The starting design is a 124-residue nanobody that sits against a mostly helical face of the N-terminal MTTase domain of RimO, the ribosomal protein uS12 methylthiotransferase. All structures and binding outcomes here are computational estimates, and none has been measured.

Target sequence: PTISVSHLGCEKNRIDSEHMLGILAQQGYSIDANEELADYVIVNTCSFIQEAREESVRTLVELAEANKKIIISGCMAQHFQEQLLEELPEAVALVGTGDYQKIAEVIQRVET

Starting nanobody: QVQLVETGGGLVQPGGSLRLSCAASGFDISRYSMGWARQVPGKGLEWVSYINKHGTTDYQSSVKGRFTISRDNAKSTVYLQMNSLKPEDTAVYYCARFLVLPLLGDLYVEIFYWGQGTQVTVSS

Computed backbone of the complex, before any changes:
């Protein structure tokens, strides 16, 4: 499957997104910067500054409207967890800030 | 196909009551937060009330104590009971799916799956 990562907000968020992309590439996943072409979109969310939070939520809503399979990661996933899934049940998984190294495992579980 | 159809609007005198209904089809409302927003002519859209999938409700301050939102998941219907109506309540009322998150002591509300709306006019 083809995977896109949307990383939003802060410099830490960008670094974490690059870490996840490296893991996925090493596991043989196809990475595409174009979200329209991806089978899964990982949205690496941020809740530390207001503009990044608003951007994260807008990105999630846009992807839900486009029927993309969404994996929510990052600070909002860590902070809100079940609350995000309750409000956006179209998301197929959450990955907290301590679990980025498990991203390939998470995708494999969702695929089965 | 996702569809929301609002009914129950009309002309009412100040102090009167109306009950709005929202019939949903094409999706399972029990999975989502649902709510009402209104459009006053010449002004932007404002959220009025929402109810989450567990039945927890909230209201804009201008309607709190006067309006009551409810849901009947078995009938795929959301209701808004509007009491003690005032002329400033005049608007087109829309039913919608809401996404509501508590961010830094405030509420972030995002709205999608809009209905076509129902006109409420409060006038003598």
């Amino acid at each position: 499957p083809t995977i896109s990562v949307s990383h939003l907000g802060c410099e830490k968020n960008r670094i974490d997104s690059e870490h996840m992309l490296g893991i996925l590439a090493q596991q043989g996943y196809s990475i595409d910067a174009n979200e329209e072409l991806a089978d899964y979109v990982i949205v690496n969310t941020c809740s530390f500054i207001q503009e990044a939070r608003e951007e994260s939520v807008r990105t999630l809503v846009e992807l839900a409207e486009a029927n993309k399979k969404i994996i929510i990661s990052g600070c909002m996933a860590q902070h809100f967890q079940e609350q995000l899934l309750e409000e956006l049940p179209e998301a197929v998984a959450l990955v907290g800030t301590g679990d980025y190294q498990k991203i390939a495992e998470v995708i494999q579980r969702v695929e089965t | 196909q996702v569809q929301l159809v609002e009914t129950g609007g009309g002309l009412v005198q100040p102090g009167g009551s109306l009950r709005l209904s929202c019939a949903a089809s094409g999706f399972d409302i029990s999975r989502y937060s649902m709510g009402w927003a209104r459009q006053v002519p010449g002004k932007g859209l404002e959220w009025v009330s929402y109810i989450n999938k567990h039945g927890t409700t909230d209201y804009q301050s201008s309607v709190k104590g006067r309006f009551t939102i409810s849901r009947d998941n078995a009938k795929s219907t959301v209701y808004l009971q509007m009491n003690s109506l005032k002329p400033e309540d005049t608007a087109v009322y829309y039913c919608a799916r809401f996404l509501v998150l508590p961010l830094l002591g405030d509420l972030y509300v995002e709205i999608f799956y809009w209905g076509q709306g129902t006109q409420v006019t409060v006038s003598s």

Numbering is sequential along each chain and follows no antibody scheme. CDR3 supplies most of the contact. Its Leu99, Leu101 and Pro102 cover target Phe80, Gln83, Leu84 and Leu88, while Leu103, Tyr108 and Phe112 meet target Arg53, Val57 and Val61, respectively. Binder Ser33, His54, Arg97 and the Val100 backbone make polar contacts with the target's acidic Glu86, Glu87 and Glu90, and binder Tyr32 rests against target Pro89 and Glu90.

## Variant 1: position 112

Binder phenylalanine 112, which touches target Val61, goes to methionine. Predicted engagement of the target is essentially unchanged, so the mutation is not kept. Met112 still touches Val61, and binder Tyr113 picks up target Glu65 and Glu90. A flexible hydrophobic side chain apparently substitutes for the ring.

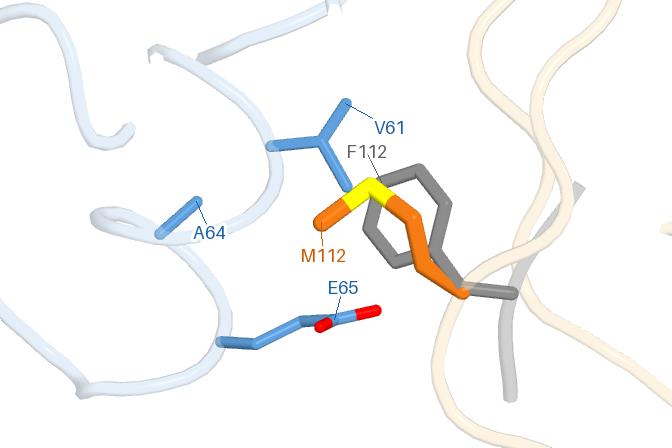
Phenylalanine 112 (gray) to methionine (orange), with target Val61, Ala64 and Glu65 in blue. In every panel, a dashed line is a polar contact in that particular model; the description keeps to bonds found in a majority of the models.

## Variant 2: positions 31 and 33

This variant takes binder arginine 31 to isoleucine and serine 33 to threonine. Arg31 grazes target Glu86 and Pro89, and Ser33 hydrogen-bonds to target Glu87. The computed affinity holds about steady, and neither mutation is kept. Ile31 only brushes Pro89, while Thr33 preserves the hydrogen bond, presumably because it also carries a small hydroxyl side chain.

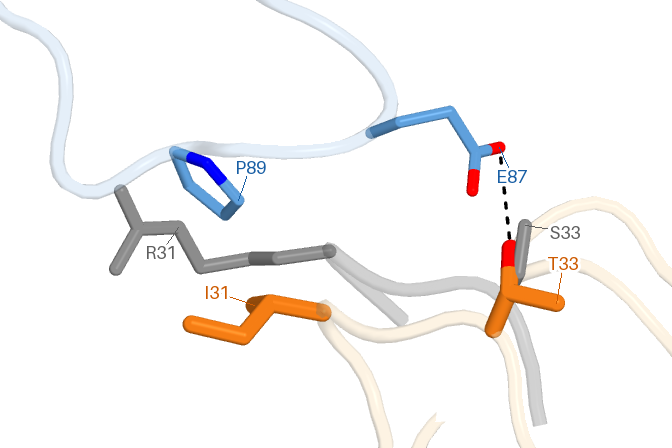
Arginine 31 to isoleucine and serine 33 to threonine, with target Glu87 and Pro89.

## Variant 3: position 101

Binder leucine 101, lying against target Gln83 and Leu84, goes to tyrosine. One would expect this variant to bind about as tightly as the best design so far, so leucine stays. The ring contacts target Val57, Met76 and Phe80 instead, which looks like an even trade of one greasy surface for another.

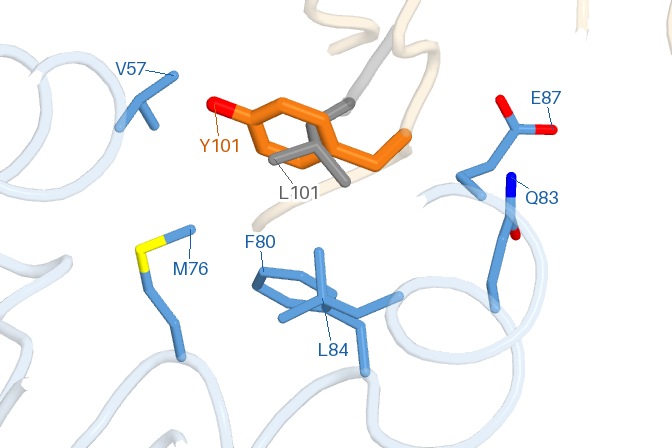
Leucine 101 to tyrosine, with target Val57, Met76, Phe80, Gln83 and Leu84.

## Variant 4: positions 53 and 99

The binder mutations are lysine 53 to histidine and leucine 99 to tyrosine. Lys53 skims target Glu86, and Leu99 rests on target Leu88. The variant is modelled as a roughly equal binder and is not carried forward.

His53 hydrogen-bonds to the Glu86 backbone. Tyr99 keeps Leu88, adds target Val61 and Ala64, and hydrogen-bonds to target Glu90. However, the pose shifts, and binder His54 and Arg97 lose their bonds to the acidic patch, so gains and losses may cancel.

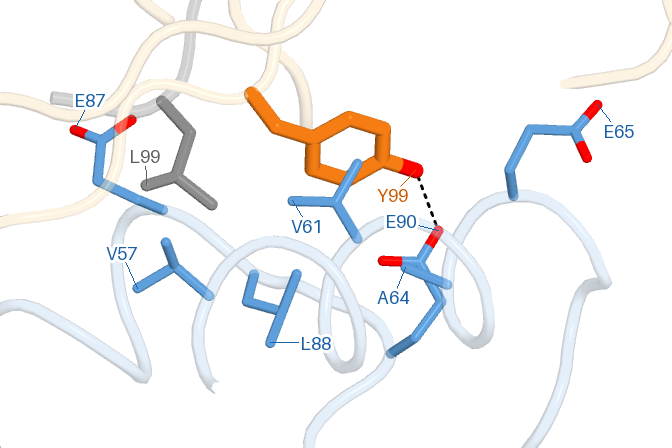
Leucine 99 to tyrosine, with target Val61, Ala64, Leu88 and Glu90.

## Variant 5: position 108

Binder tyrosine 108, which leans on target Val57, goes to isoleucine. With this mutation, predicted binding stays about level, and tyrosine is retained. Ile108 still meets Val57, suggesting that this contact needs no ring. Elsewhere, binder Glu110 gains a salt bridge to target Arg58, while binder Pro102 loses target Gln83.

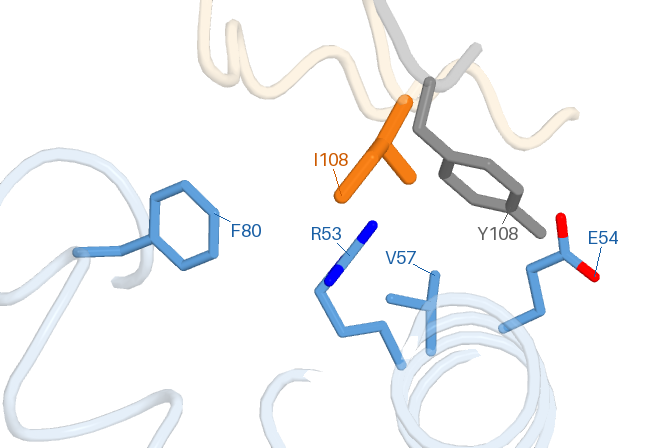
Tyrosine 108 to isoleucine, with target Arg53, Glu54, Val57 and Phe80.

## Variant 6: position 100

Binder valine 100, whose backbone hydrogen-bonds to target Glu87, goes to histidine. Modelled engagement remains much the same, so valine stays. His100 makes the same bond, and a main-chain contact probably depends little on the side chain.

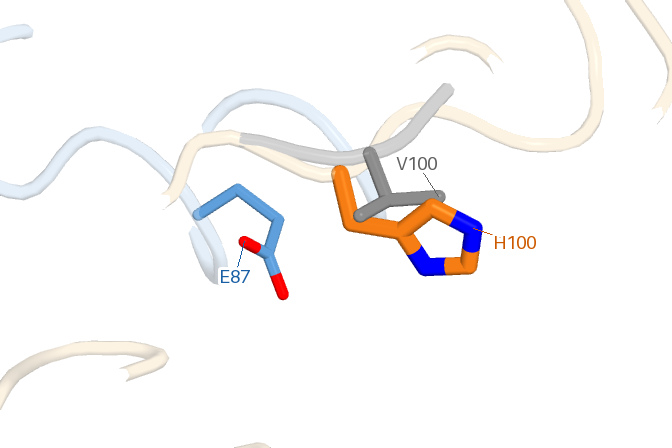
Valine 100 to histidine, with target Glu87.

## Variant 7: position 53

Binder lysine 53, only lightly in contact with target Glu86, goes to threonine. The predicted affinity hardly moves, and the mutation is dropped. Thr53 has no consistent partner, and binder His54 loses its hydrogen bond to Glu86, which suggests that this bond contributes little.

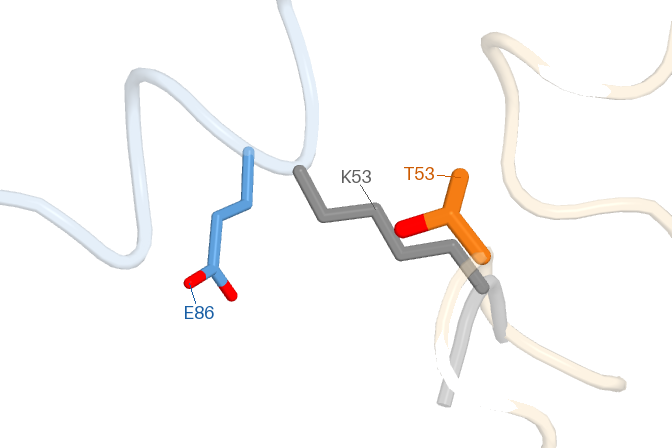
Lysine 53 to threonine, with target Glu86.

## Variant 8: positions 33 and 103

Here binder serine 33 and leucine 103 both go to tyrosine. Ser33 hydrogen-bonds to target Glu87, and Leu103 lies along target Arg53. One would expect far weaker binding than for the best design so far, and both mutations are discarded. The nanobody cannot be placed reliably, so there are no contacts to interpret. A ring replacing the small serine could crowd Glu87, but either mutation or both could be responsible.

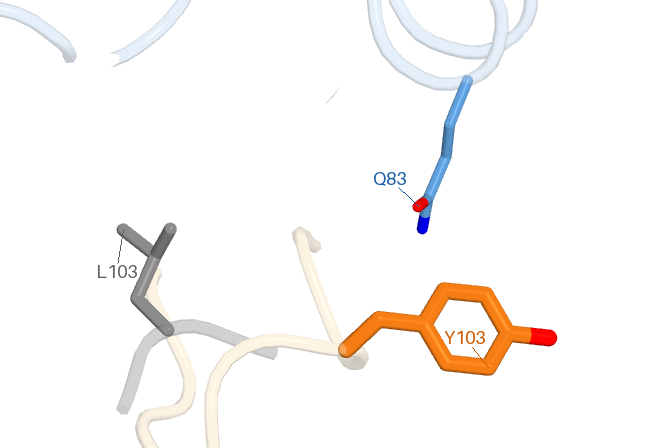
Leucine 103 to tyrosine, with target Gln83 and the old binder overlaid on the new pose.

## Variant 9: position 110

Binder glutamate 110, which has no stable target contact, goes to serine. The result is predicted to be about as effective a binder, so the starting design remains the best so far. Ser110 touches target Val57, but so small a side chain probably buries little surface.

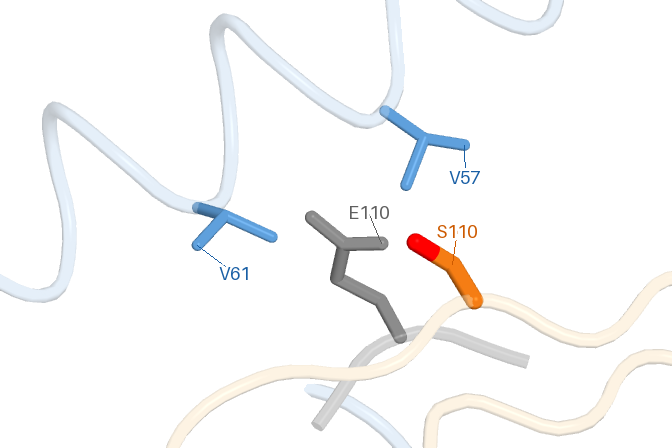
Glutamate 110 to serine, with target Val57 and Val61.

## Variant 10: position 112

Binder phenylalanine 112, next to target Val61, goes to tyrosine. With the added hydroxyl, predicted binding weakens, and the mutation is rejected. The pose is too uncertain to show why. One possibility is that a polar group is costly to bury against this largely nonpolar spot.

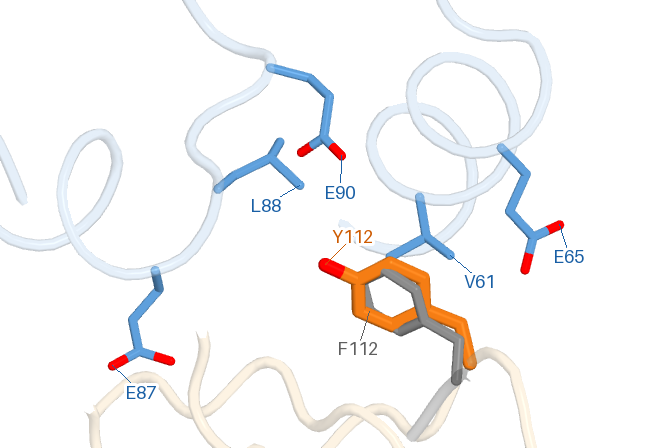
Phenylalanine 112 to tyrosine, with target Val61, Glu65, Glu87, Leu88 and Glu90.

## Variant 11: positions 31 and 102

This variant takes binder arginine 31 to lysine and proline 102 to lysine. Arg31 grazes target Glu86 and Pro89, while Pro102 sits against target Phe80 and Gln83. Predicted engagement strengthens, and the pair is carried forward as the best design so far.

Lys31 is as peripheral as the arginine. Lys102 makes a backbone hydrogen bond to Gln83, and binder Tyr108 gains a hydrogen bond to target Arg53. Replacing proline frees a backbone NH and relaxes the loop, which may matter more than the charge, although neither mutation is tested alone.

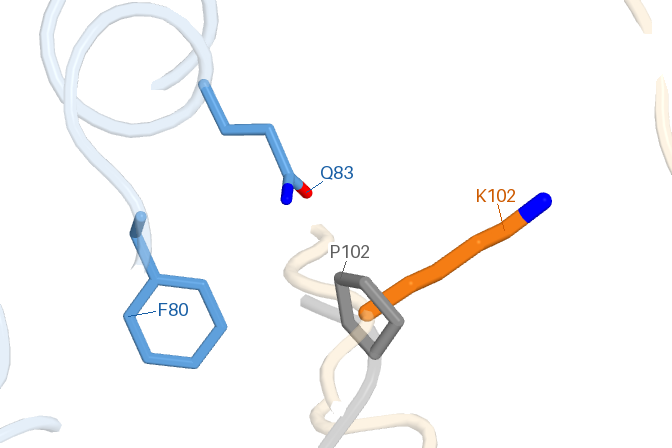
Proline 102 to lysine, with target Phe80 and Gln83.

## Variant 12: position 112

Binder phenylalanine 112, which now contacts target Val61, Ala64 and Glu65, goes to isoleucine. The computed affinity improves, so Ile112 joins the two lysines in the best design so far. It touches the same residues, so the contacts alone do not explain the gain. A compact, branched side chain may fit the helix better than a ring or a long methionine, though methionine was tried only in the starting design.

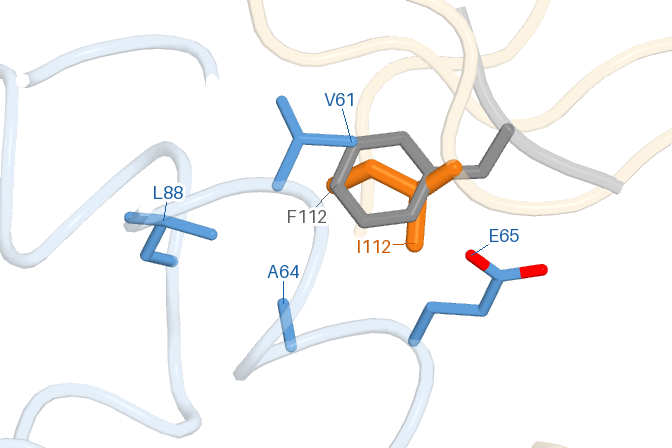
Phenylalanine 112 to isoleucine, with target Val61, Ala64, Glu65 and Leu88.

## Variant 13: position 106

Binder aspartate 106, which makes no lasting contact with the target, goes to glutamate. One would expect this variant to bind more tightly, and it becomes the best design so far.

Glu106 lies against target Gln50 and forms a salt bridge with target Arg53, probably because the extra methylene brings the carboxylate within reach. Neighbouring contacts also rearrange: binder Leu104 settles onto target Arg53 and Phe80, while binder Leu101 and Tyr108 leave Phe80.

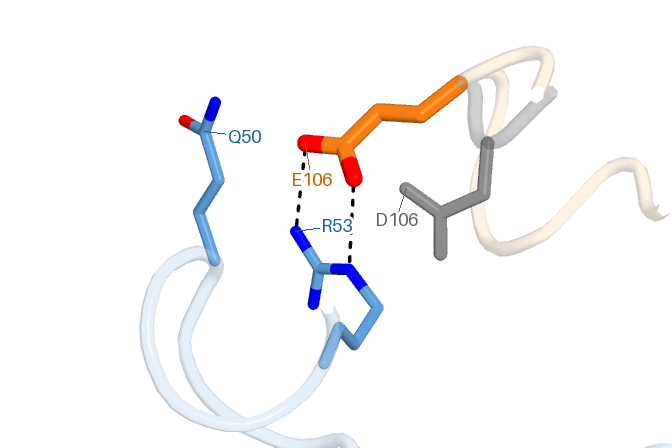
Aspartate 106 to glutamate, with target Gln50 and Arg53.

## Variant 14: position 98

Binder phenylalanine 98, which scarcely reaches target Glu87, goes to histidine. The variant is predicted to be a much weaker binder and is rejected. His98 is just as marginal a contact, but the pose shifts. Binder Leu104 comes off target Arg53 and Phe80, and binder Glu106 off target Gln50. Phe98 may support the shape of CDR3 in a way that a smaller, more polar ring cannot.

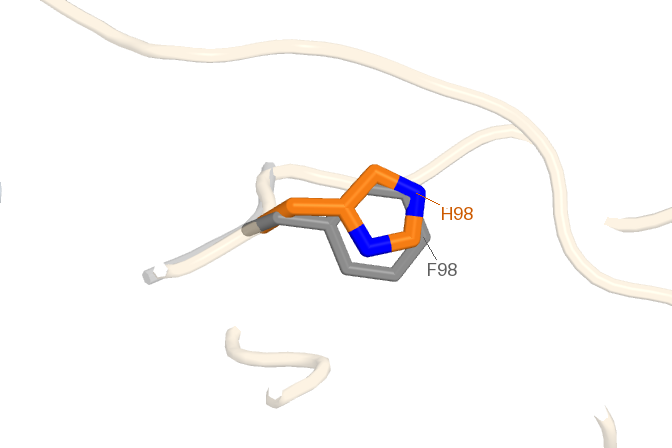
Phenylalanine 98 to histidine, with the old binder overlaid on the new pose and no target residue near enough to draw.

## Variant 15: position 112

Binder isoleucine 112, against target Val61, Ala64 and Glu65, goes back to phenylalanine. With this reversal, modelled binding weakens sharply, so isoleucine stays. The ring has the same partners, but binder Leu99 loses target Glu87, and binder Leu104 again loses target Arg53 and Phe80. The extra bulk plausibly alters how the rest of the loop is seated.

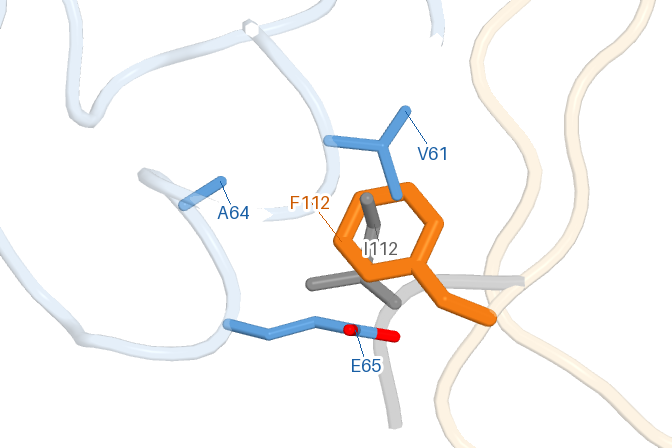
Isoleucine 112 to phenylalanine, with target Val61, Ala64 and Glu65.

## Variant 16: position 97

Binder arginine 97, salt-bridged to target Glu90, goes to glutamate. Predicted engagement falls steeply, and arginine is retained. No dependable pose emerges, but the charge reversal would be expected to remove the salt bridge and repel the acidic patch.

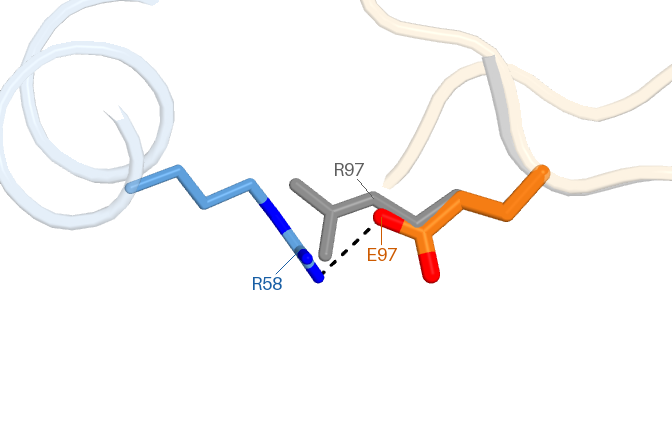
Arginine 97 to glutamate, with target Arg58 and the old binder overlaid on the new pose.

## What the predictions favor

The best design overall is variant 13, which carries arginine 31 to lysine, proline 102 to lysine, aspartate 106 to glutamate and phenylalanine 112 to isoleucine. It is predicted to bind far better than the start, and its interface is modelled with confidence.

Final nanobody: QVQLVETGGGLVQPGGSLRLSCAASGFDISKYSMGWARQVPGKGLEWVSYINKHGTTDYQSSVKGRFTISRDNAKSTVYLQMNSLKPEDTAVYYCARFLVLKLLGELYVEIIYWGQGTQVTVSS

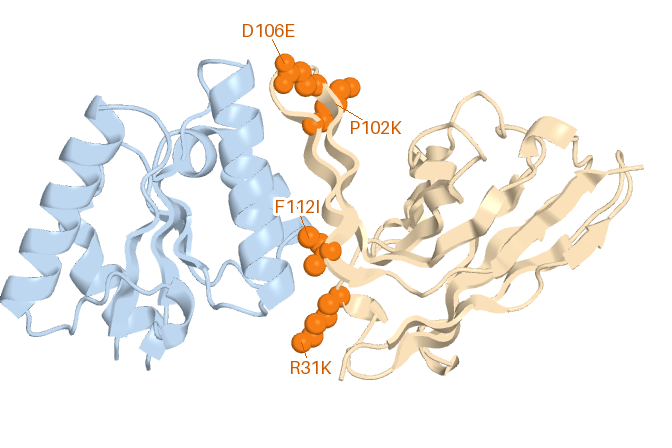
The final complex, with the target pale blue, the binder pale orange and the side chains that differ from the start as orange spheres.

The predictions favor a largely hydrophobic CDR3 surface flanked by complementary charges: binder Arg97 for target Glu90, and a glutamate at 106 long enough to reach target Arg53. Between them, binder Leu99, Leu101, Leu103, Leu104 and Tyr108 cover the surface around target Val57, Phe80, Leu84 and Leu88. Position 112 does best with compact, branched isoleucine.

The favored design also offers target Glu87 a small hydroxyl residue at 33 and the backbone at 100. It offers target Gln83 the backbone of Lys102, whose benefit is seen only together with Lys31. Binder positions 53, 100, 101, 108 and 110 tolerate the substitutions tried, without clear gain.

The predictions argue against a negative charge at 97, an aromatic ring at 112 and paired tyrosines at 33 and 103. They also disfavor histidine in place of Phe98, even though that residue hardly meets the target.